Student: The target is the excreted virulence factor EspC from Actinomycetes: MDPALDALRDRLAEIVASPPDNTDELVDTLSGLAKLSNQWSEAIQALRAPTRRLVGPAAAASVSVAARRAEESFIELEITLGDALAAQPRAIRQS

The starting nanobody, numbered sequentially along its chain, is: QVQLVESGGALVQPGGSLRLSCAASGRTDNINSTRWYRQAPGKEREWVAYINRKNGSTLYEDSVKGRFTISRDDARNTVYLQMNSLKPEDTAVYYCAALEWAGDDVSLYWGQGTQVTVSS

The two are predicted to dock like this:
């Protein structure tokens, strides 16, 4: 298993084990998950062409569906992130 | 710093149409998405529509699907909300908001709102 992928899995497990319990922590977690989700979608999209070439068009079509679902997940997370930002108490950062 | 100015809110009859505008100024390079929210009297603010600035992907809250369309004009730094088949339930102050990514920092900028009233 790729050590970088193991580290990512461990970080995700930490979120599950100790979910955020205030808006600042939630914004931080959602920001990280939104960035990850966007990168996840891009990585899956990059697999479409090699999957078509090396496996076949049916497998590539499945990759295309996976990429589309990942993009939809990213969009929902970014909407949620915006809502969480709106719920934050306005502290010292307000100009 | 990003400034947003909404316009286009009005009083209309049920079944009518309006187009709202959200003009952005300032440092807009890092805006990743623009969204519309609305807040009806006595209710919490709710998300209505979203557009991704990079790829143009859109998403809508279920109650406005098929009636509202979000779009953009990059040359004018303006996002629009076309609202058709308006219902009294759409009465609200409509706000645009821009979500900015600056490295690991994320910020949400708001306009001042524009009033939409749907009444006979």
């Amino acid at each position: 298993m790729d050590p970088a992928l193991d580290a990512l899995r461990d970080r995700l497990a930490e979120i599950v084990a100790s979910p955020p319990d205030n808006t600042d922590e939630l914004v931080d977690t959602l920001s990280g998950l939104a960035k990850l989700s966007n990168q996840w979608s891009e990585a899956i999209q990059a697999l479409r062409a090699p999957t078509r070439r090396l496996v076949g068009p049916a497998a590539a079509a499945s990759v295309s569906v996976a990429a589309r679902r990942a993009e939809e997940s990213f969009i929902e997370l970014e909407i949620t992130l915006g809502d969480a930002l709106a719920a934050q108490p306005r502290a010292i950062r307000q100009s | 710093q990003v400034q947003l100015v909404e316009s286009g809110g009005a009083l209309v009859q049920p079944g009518g149409s309006l187009r709202l505008s959200c003009a952005a100024s300032g440092r807009t390079d890092n805006i990743n998405s623009t969204r519309w929210y609305r807040q009806a009297p006595g209710k919490e603010r709710e998300w209505v529509a979203y557009i991704n600035r990079k790829n143009g992907s859109t998403l809508y809250e279920d109650s406005v699907k098929g009636r509202f369309t979000i779009s953009r004009d990059d040359a004018r730094n303006t996002v629009y909300l076309q609202m058709n088949s308006l219902k009294p339930e759409d009465t609200a102050v409509y706000y645009c908001a821009a979500l900015e990514w600056a490295g690991d920092d994320v910020s949400l900028y708001w306009g001042q709102g524009t009033q939409v009233t749907v009444s006979s």

Tutor: Every structure and outcome here is a computed prediction, not a laboratory measurement.

Student: If you tried Y50F/N55D in the binder, what outcome for binding would you anticipate?

Tutor: A predicted decline. Binder Y50, in CDR2, lies against target I75, E78 and I79 and hydrogen-bonds to E78, while binder N55 hydrogen-bonds to target E71. The mutant has no reliable placement. Phenylalanine lacks tyrosine's hydroxyl, and aspartate brings negative charge toward a glutamate, so either could be responsible. The starting sequence remains the working design.

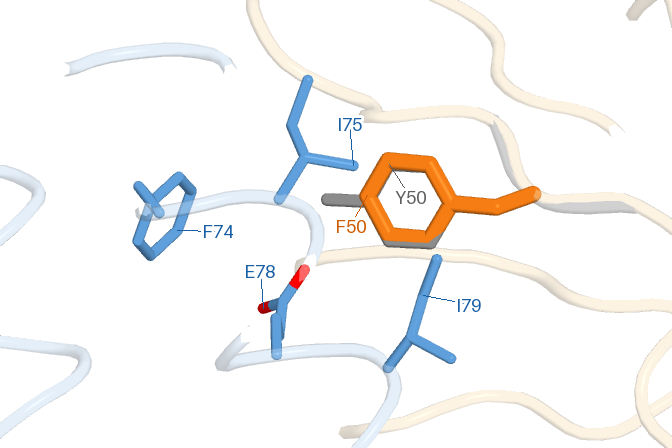
Y50F overlaid on the earlier pose, with the old side chain gray, the new one orange, and target F74, I75, E78 and I79 blue. Each close-up shows one of several predicted models, with close polar atoms joined by dashes; the description keeps to bonds found in a majority of the models.

Student: Does W101F favour binding or disfavour it?

Tutor: Neither, the prediction suggests. In CDR3, W101 touches target S31, K35 and L81 and hydrogen-bonds to E78. Phenylalanine instead rests against target K35 and F74. Binder D104 trades its salt bridge to target K35 for a backbone hydrogen bond, and binder L108 leaves target A86. Tryptophan seems replaceable, but this mutation is not kept.

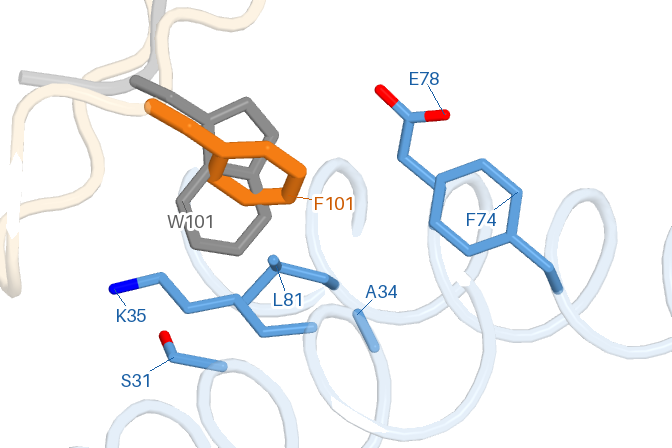
W101F with target S31, A34, K35, F74, E78 and L81.

Student: What is the net effect of altering the working design to give Y50H/D104N?

Tutor: A net loss in predicted binding, so both are dropped. Histidine may not reproduce tyrosine's fit around target E78, and asparagine cannot keep the CDR3 salt bridge to target K35. With two mutations and no dependable structure, the cause stays open.

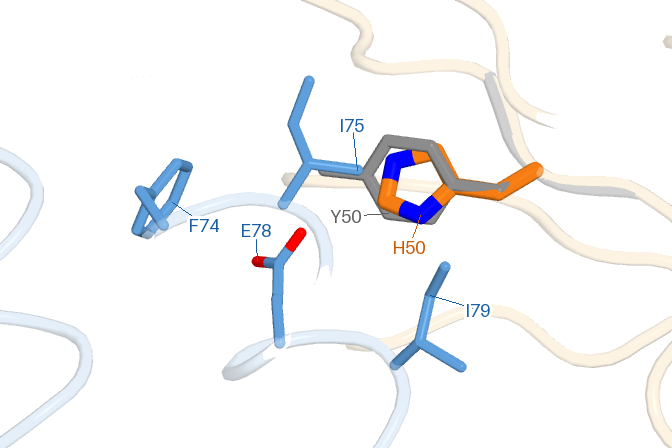
Y50H overlaid on the earlier pose, beside target F74, I75, E78 and I79.

Student: What would you anticipate from W101N?

Tutor: A predicted improvement, and it enters the working design. Asparagine retains the contacts with target S31, K35 and L81, and replaces the hydrogen bond to E78 with bonds to the side chain and backbone of S31. A small amide apparently suits this polar spot, even though binder N32 loses its bond to target E78 and binder D104 its salt bridge to target K35.

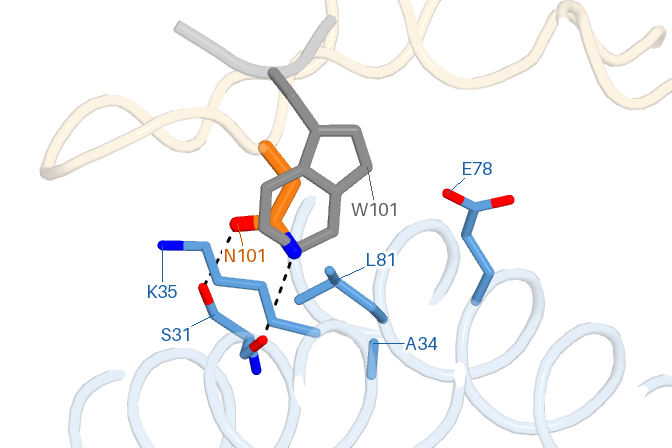
W101N with target S31, A34, K35, E78 and L81.

Student: Does S33T/S57R favour binding or disfavour it?

Tutor: It is predicted to disfavour it strongly, and is discarded. Binder S33 in CDR1 hydrogen-bonds to target E78, and binder S57 in CDR2 to target E71. Both replacements are bulkier and might crowd these sites, but the mutant cannot be placed with confidence, and this pair alone cannot separate their effects.

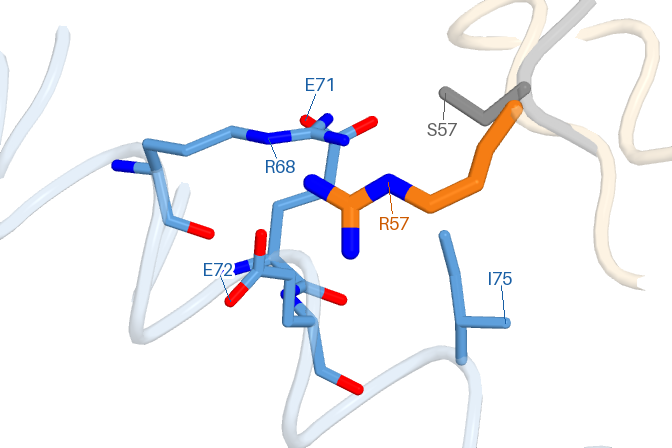
S57R overlaid on the earlier pose, near target R68, E71, E72 and I75.

Student: What is the net effect of S33H/V106N?

Tutor: A large net loss in modelled binding, so neither stays. Histidine puts a ring where serine bonds to target E78. Asparagine puts a polar group where V106, in CDR3, meets target S31, L81 and L85. Crowding or lost hydrophobic contact could explain it, though no trustworthy pose shows which.

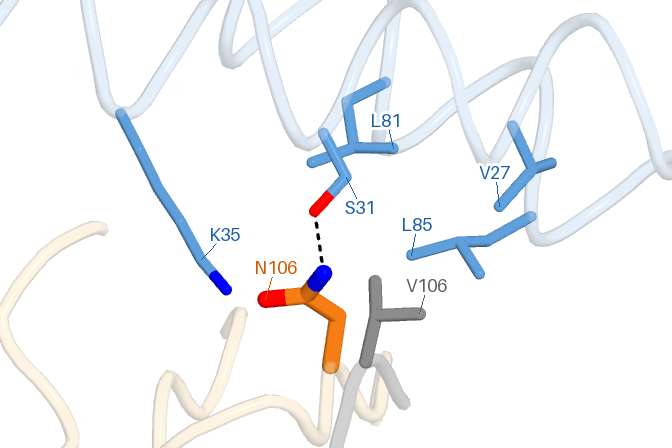
V106N with target V27, S31, K35, L81 and L85.

Student: If you tried R35Y/L108Y, what would you expect?

Tutor: A steep predicted decline, leaving the working design unchanged. Binder R35 in CDR1 hydrogen-bonds to the backbone of target E78, and binder L108 in CDR3 nestles against target G82, L85 and A86. Tyrosine might fit poorly at either position, but the mutant's arrangement is too uncertain to say.

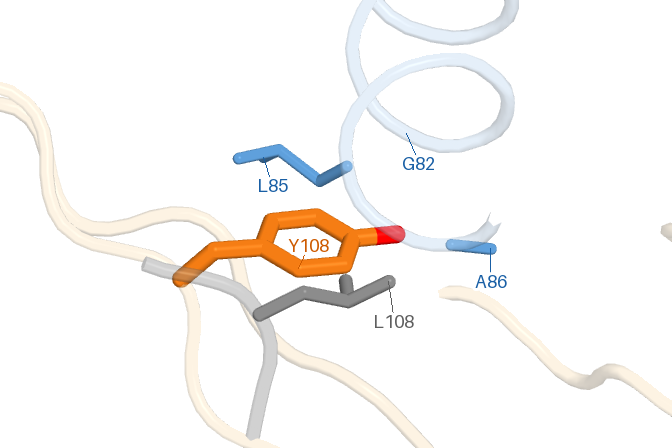
L108Y with target G82, L85 and A86.

Student: Is N52R favourable or unfavourable for binding?

Tutor: Favourable in the prediction, and it is carried forward. N52 in CDR2 only grazes target F74 and E78. Arginine forms a salt bridge with target E71, hydrogen-bonds to N38 and lies against F74. Binder K54 also gains a salt bridge with target E42. Length and positive charge probably both help in reaching this acidic patch.

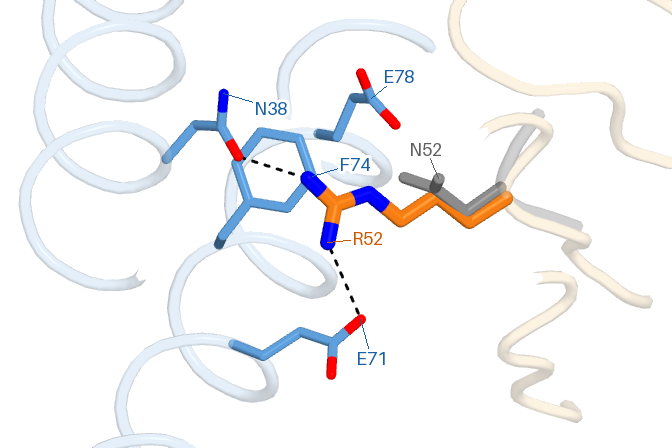
N52R with target N38, E71, F74 and E78.

Student: What is the net effect of putting Y50R into that working design?

Tutor: A large predicted loss, so tyrosine stays. Arginine could in principle pair with target E78, yet no convincing complex emerges. A flexible, charged chain is probably a poor substitute for a flat ring against target I75 and I79.

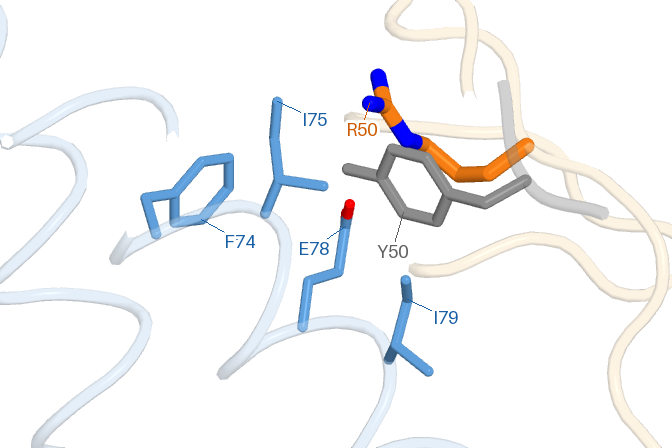
Y50R with target F74, I75, E78 and I79.

Student: And what would you anticipate from Y50E?

Tutor: A sharp decline in predicted binding, and it is rejected. Again there is no reliable pose. Glutamate removes the ring that covers target I75 and I79, and would presumably repel target E78, to which tyrosine hydrogen-bonds.

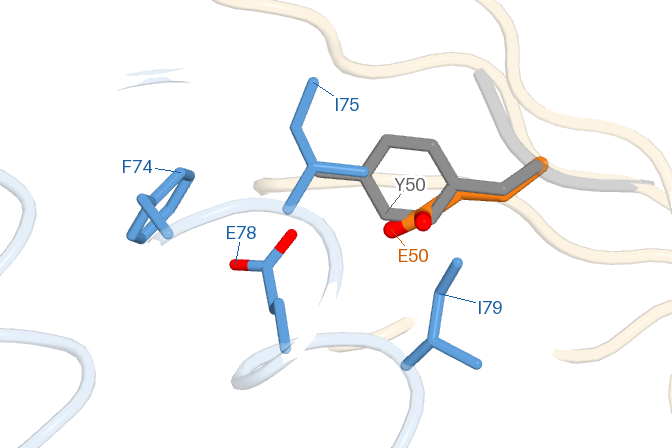
Y50E overlaid on the earlier pose, beside target F74, I75, E78 and I79.

Student: Does S57R alone favour binding or disfavour it?

Tutor: Neither, as modelled, so serine stays. Its hydrogen bond to target E71 becomes a salt bridge, with added contact to I75, and binder V106 gains contact with target S31. However, arginine also approaches positively charged target R68, which may cancel the benefit. This casts suspicion on S33T in the earlier pair, although the working design has since changed.

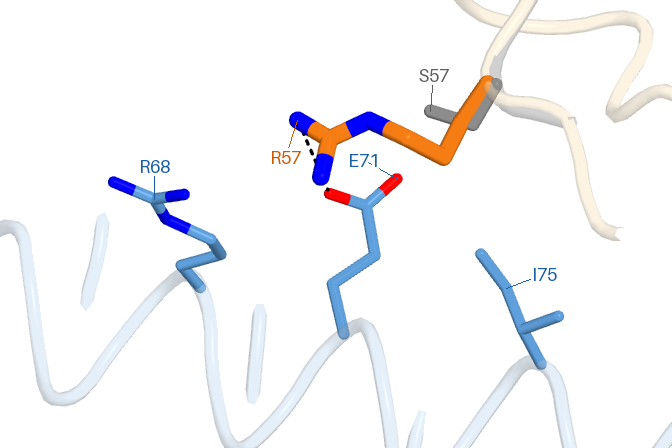
S57R with target R68, E71 and I75.

Student: What net effect does R52K have?

Tutor: No net effect is predicted, and arginine is retained. Lysine preserves the hydrogen bond to target N38, the salt bridge to E71 and the contact with F74, while binder R35 gains a salt bridge to target E78. Either long, positive side chain seems to serve.

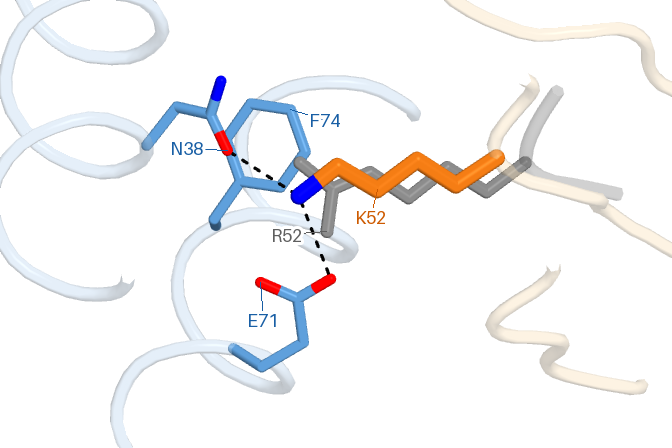
R52K with target N38, E71 and F74.

Student: If you tried R35Y/L59R, what outcome would you anticipate?

Tutor: An improvement in predicted binding, and both join the working design. Binder Y35 keeps the hydrogen bond to the backbone of target E78 and adds packing against E78 and G82. In CDR2, R59 preserves leucine's contacts with target I75 and I79 and adds a salt bridge to E76. Binder Y37 also gains a bond to the backbone of target G82, and binder V106 touches target S31. Neither mutation can take sole credit, but tolerance of Y35 here makes L108Y the likelier problem earlier.

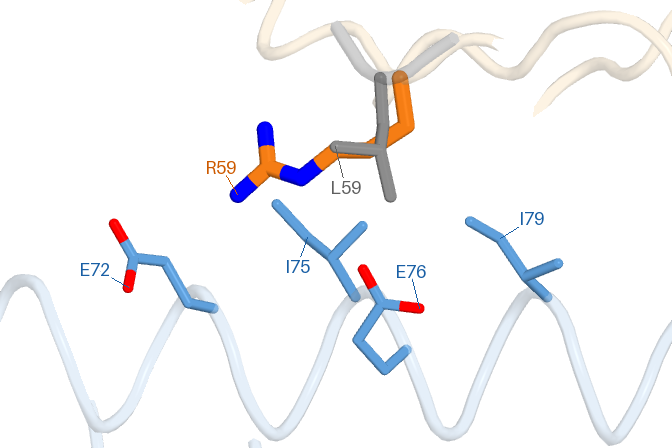
L59R with target E72, I75, E76 and I79.

Student: Does S57N/D105F favour binding or disfavour it?

Tutor: Neither, it seems from the prediction, and the pair is set aside. Asparagine hydrogen-bonds to target E71 just as serine does. Binder position 105, in CDR3, makes no consistent contact with the target as either aspartate or phenylalanine.

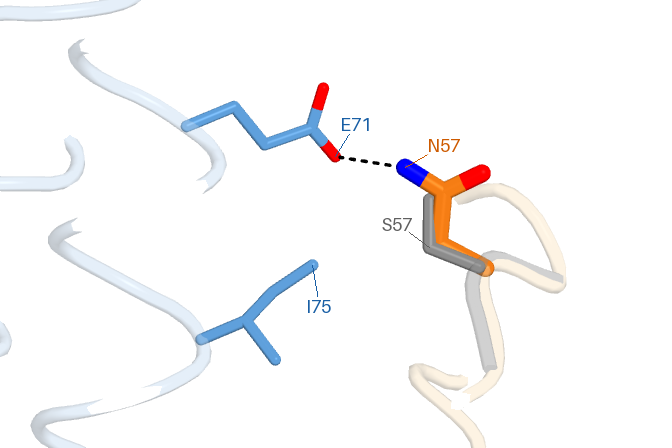
S57N with target E71 and I75.

Student: What is the net effect of N32S?

Tutor: Essentially none on computed binding, so it is not adopted. N32 in CDR1 only brushes target E78, whereas serine hydrogen-bonds to it. That glutamate already has partners in binder S33 and Y50, so another may add little.

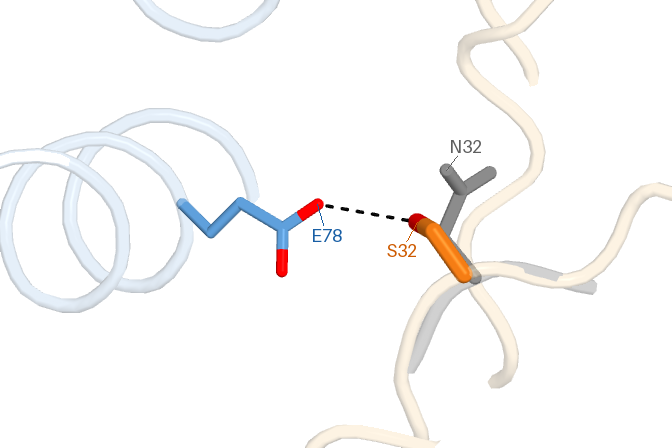
N32S with target E78.

Student: What would you expect from S57A?

Tutor: Essentially no predicted change, and serine remains. Alanine gives up the hydrogen bond to target E71 and only skims E71 and I75. The bond therefore looks dispensable, perhaps because binder R52 and N55 also engage that glutamate.

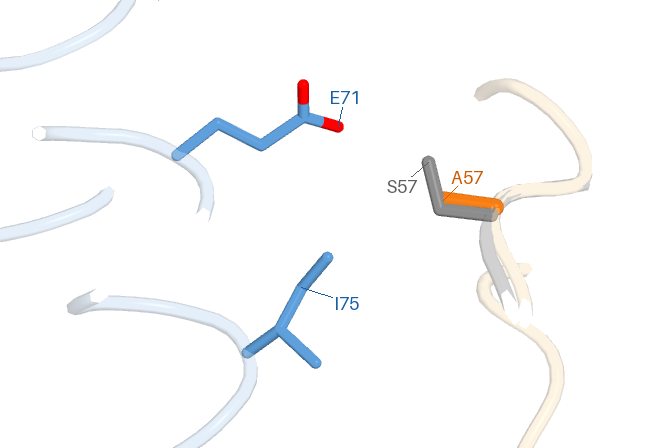
S57A with target E71 and I75.

Student: Does Y35L work for binding or against it?

Tutor: Neither, by the prediction, so tyrosine is kept. Leucine touches target I79 in place of E78 and G82. Binder N32 gains a hydrogen bond to target E78, while binder Y37 loses one to the backbone of target D83. Tyrosine seems inessential here, which hints, without proving it, that L59R matters more in their shared gain.

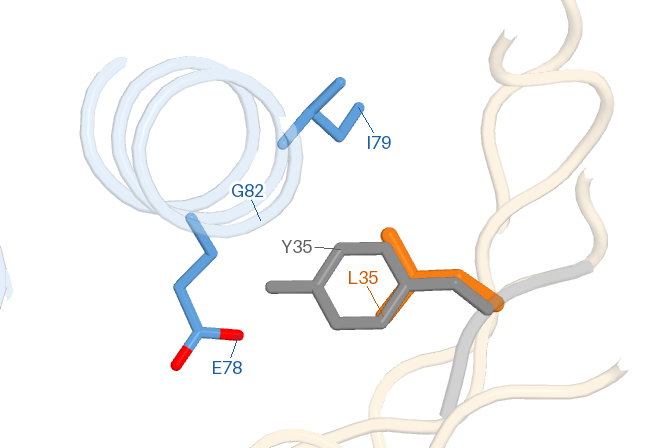
Y35L with target E78, I79 and G82.

Student: What is the net effect on binding of D104W?

Tutor: No net effect is expected, and it is left out. By now binder D104 has only a glancing contact with target K35, and tryptophan finds no lasting partner. Extra bulk seems to offer nothing without a surface to rest on.

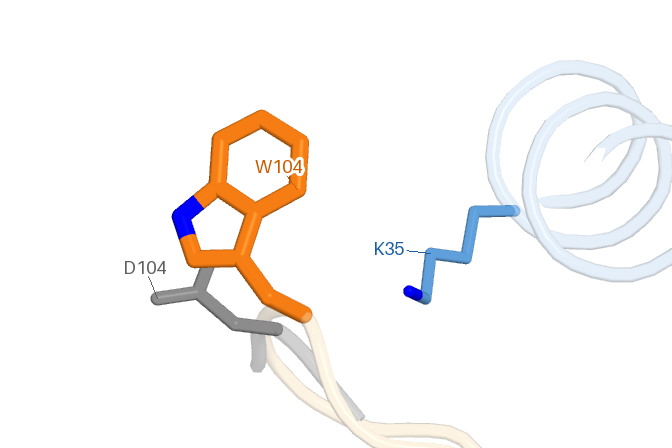
D104W with target K35.

Student: Which design comes out best overall?

Tutor: The one carrying R35Y/N52R/L59R/W101N. It is predicted to bind far better than the start, with moderate confidence in its modelled interface. Its sequence is: QVQLVESGGALVQPGGSLRLSCAASGRTDNINSTYWYRQAPGKEREWVAYIRRKNGSTRYEDSVKGRFTISRDDARNTVYLQMNSLKPEDTAVYYCAALENAGDDVSLYWGQGTQVTVSS

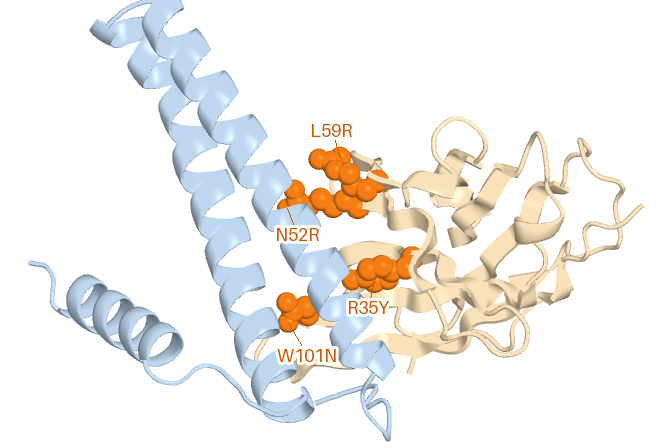
The final complex, with the target pale blue, the binder pale orange and the side chains that differ from the start as orange spheres.

Student: So what does this target want from a binder?

Tutor: The predictions favour covering the hydrophobic face of a target helix while pairing with its acidic residues. Binder Y50 appears central, with its ring on target I75 and I79 and its hydroxyl on E78. Every mutant replacing it fares worse, though only arginine and glutamate are tested alone.

Around it, they favour a long, positive side chain at binder 52 for target E71, and a small hydrogen-bonding asparagine at binder 101 for target S31. Arginine at binder 59, reaching target E76, is favoured alongside tyrosine or leucine at binder 35. Framework Y37, W47 and W110 also contact the target, but their importance is untested.

On the weaker evidence of paired mutations, they favour keeping binder S33 small and binder V106 and L108 aliphatic against the patch around target L85. Binder positions 32, 57, 104 and 105 tolerate substitutions without evident gain. Above all, the predictions argue against a charge at binder 50, and more tentatively against an acid at binder 55, beside target E71.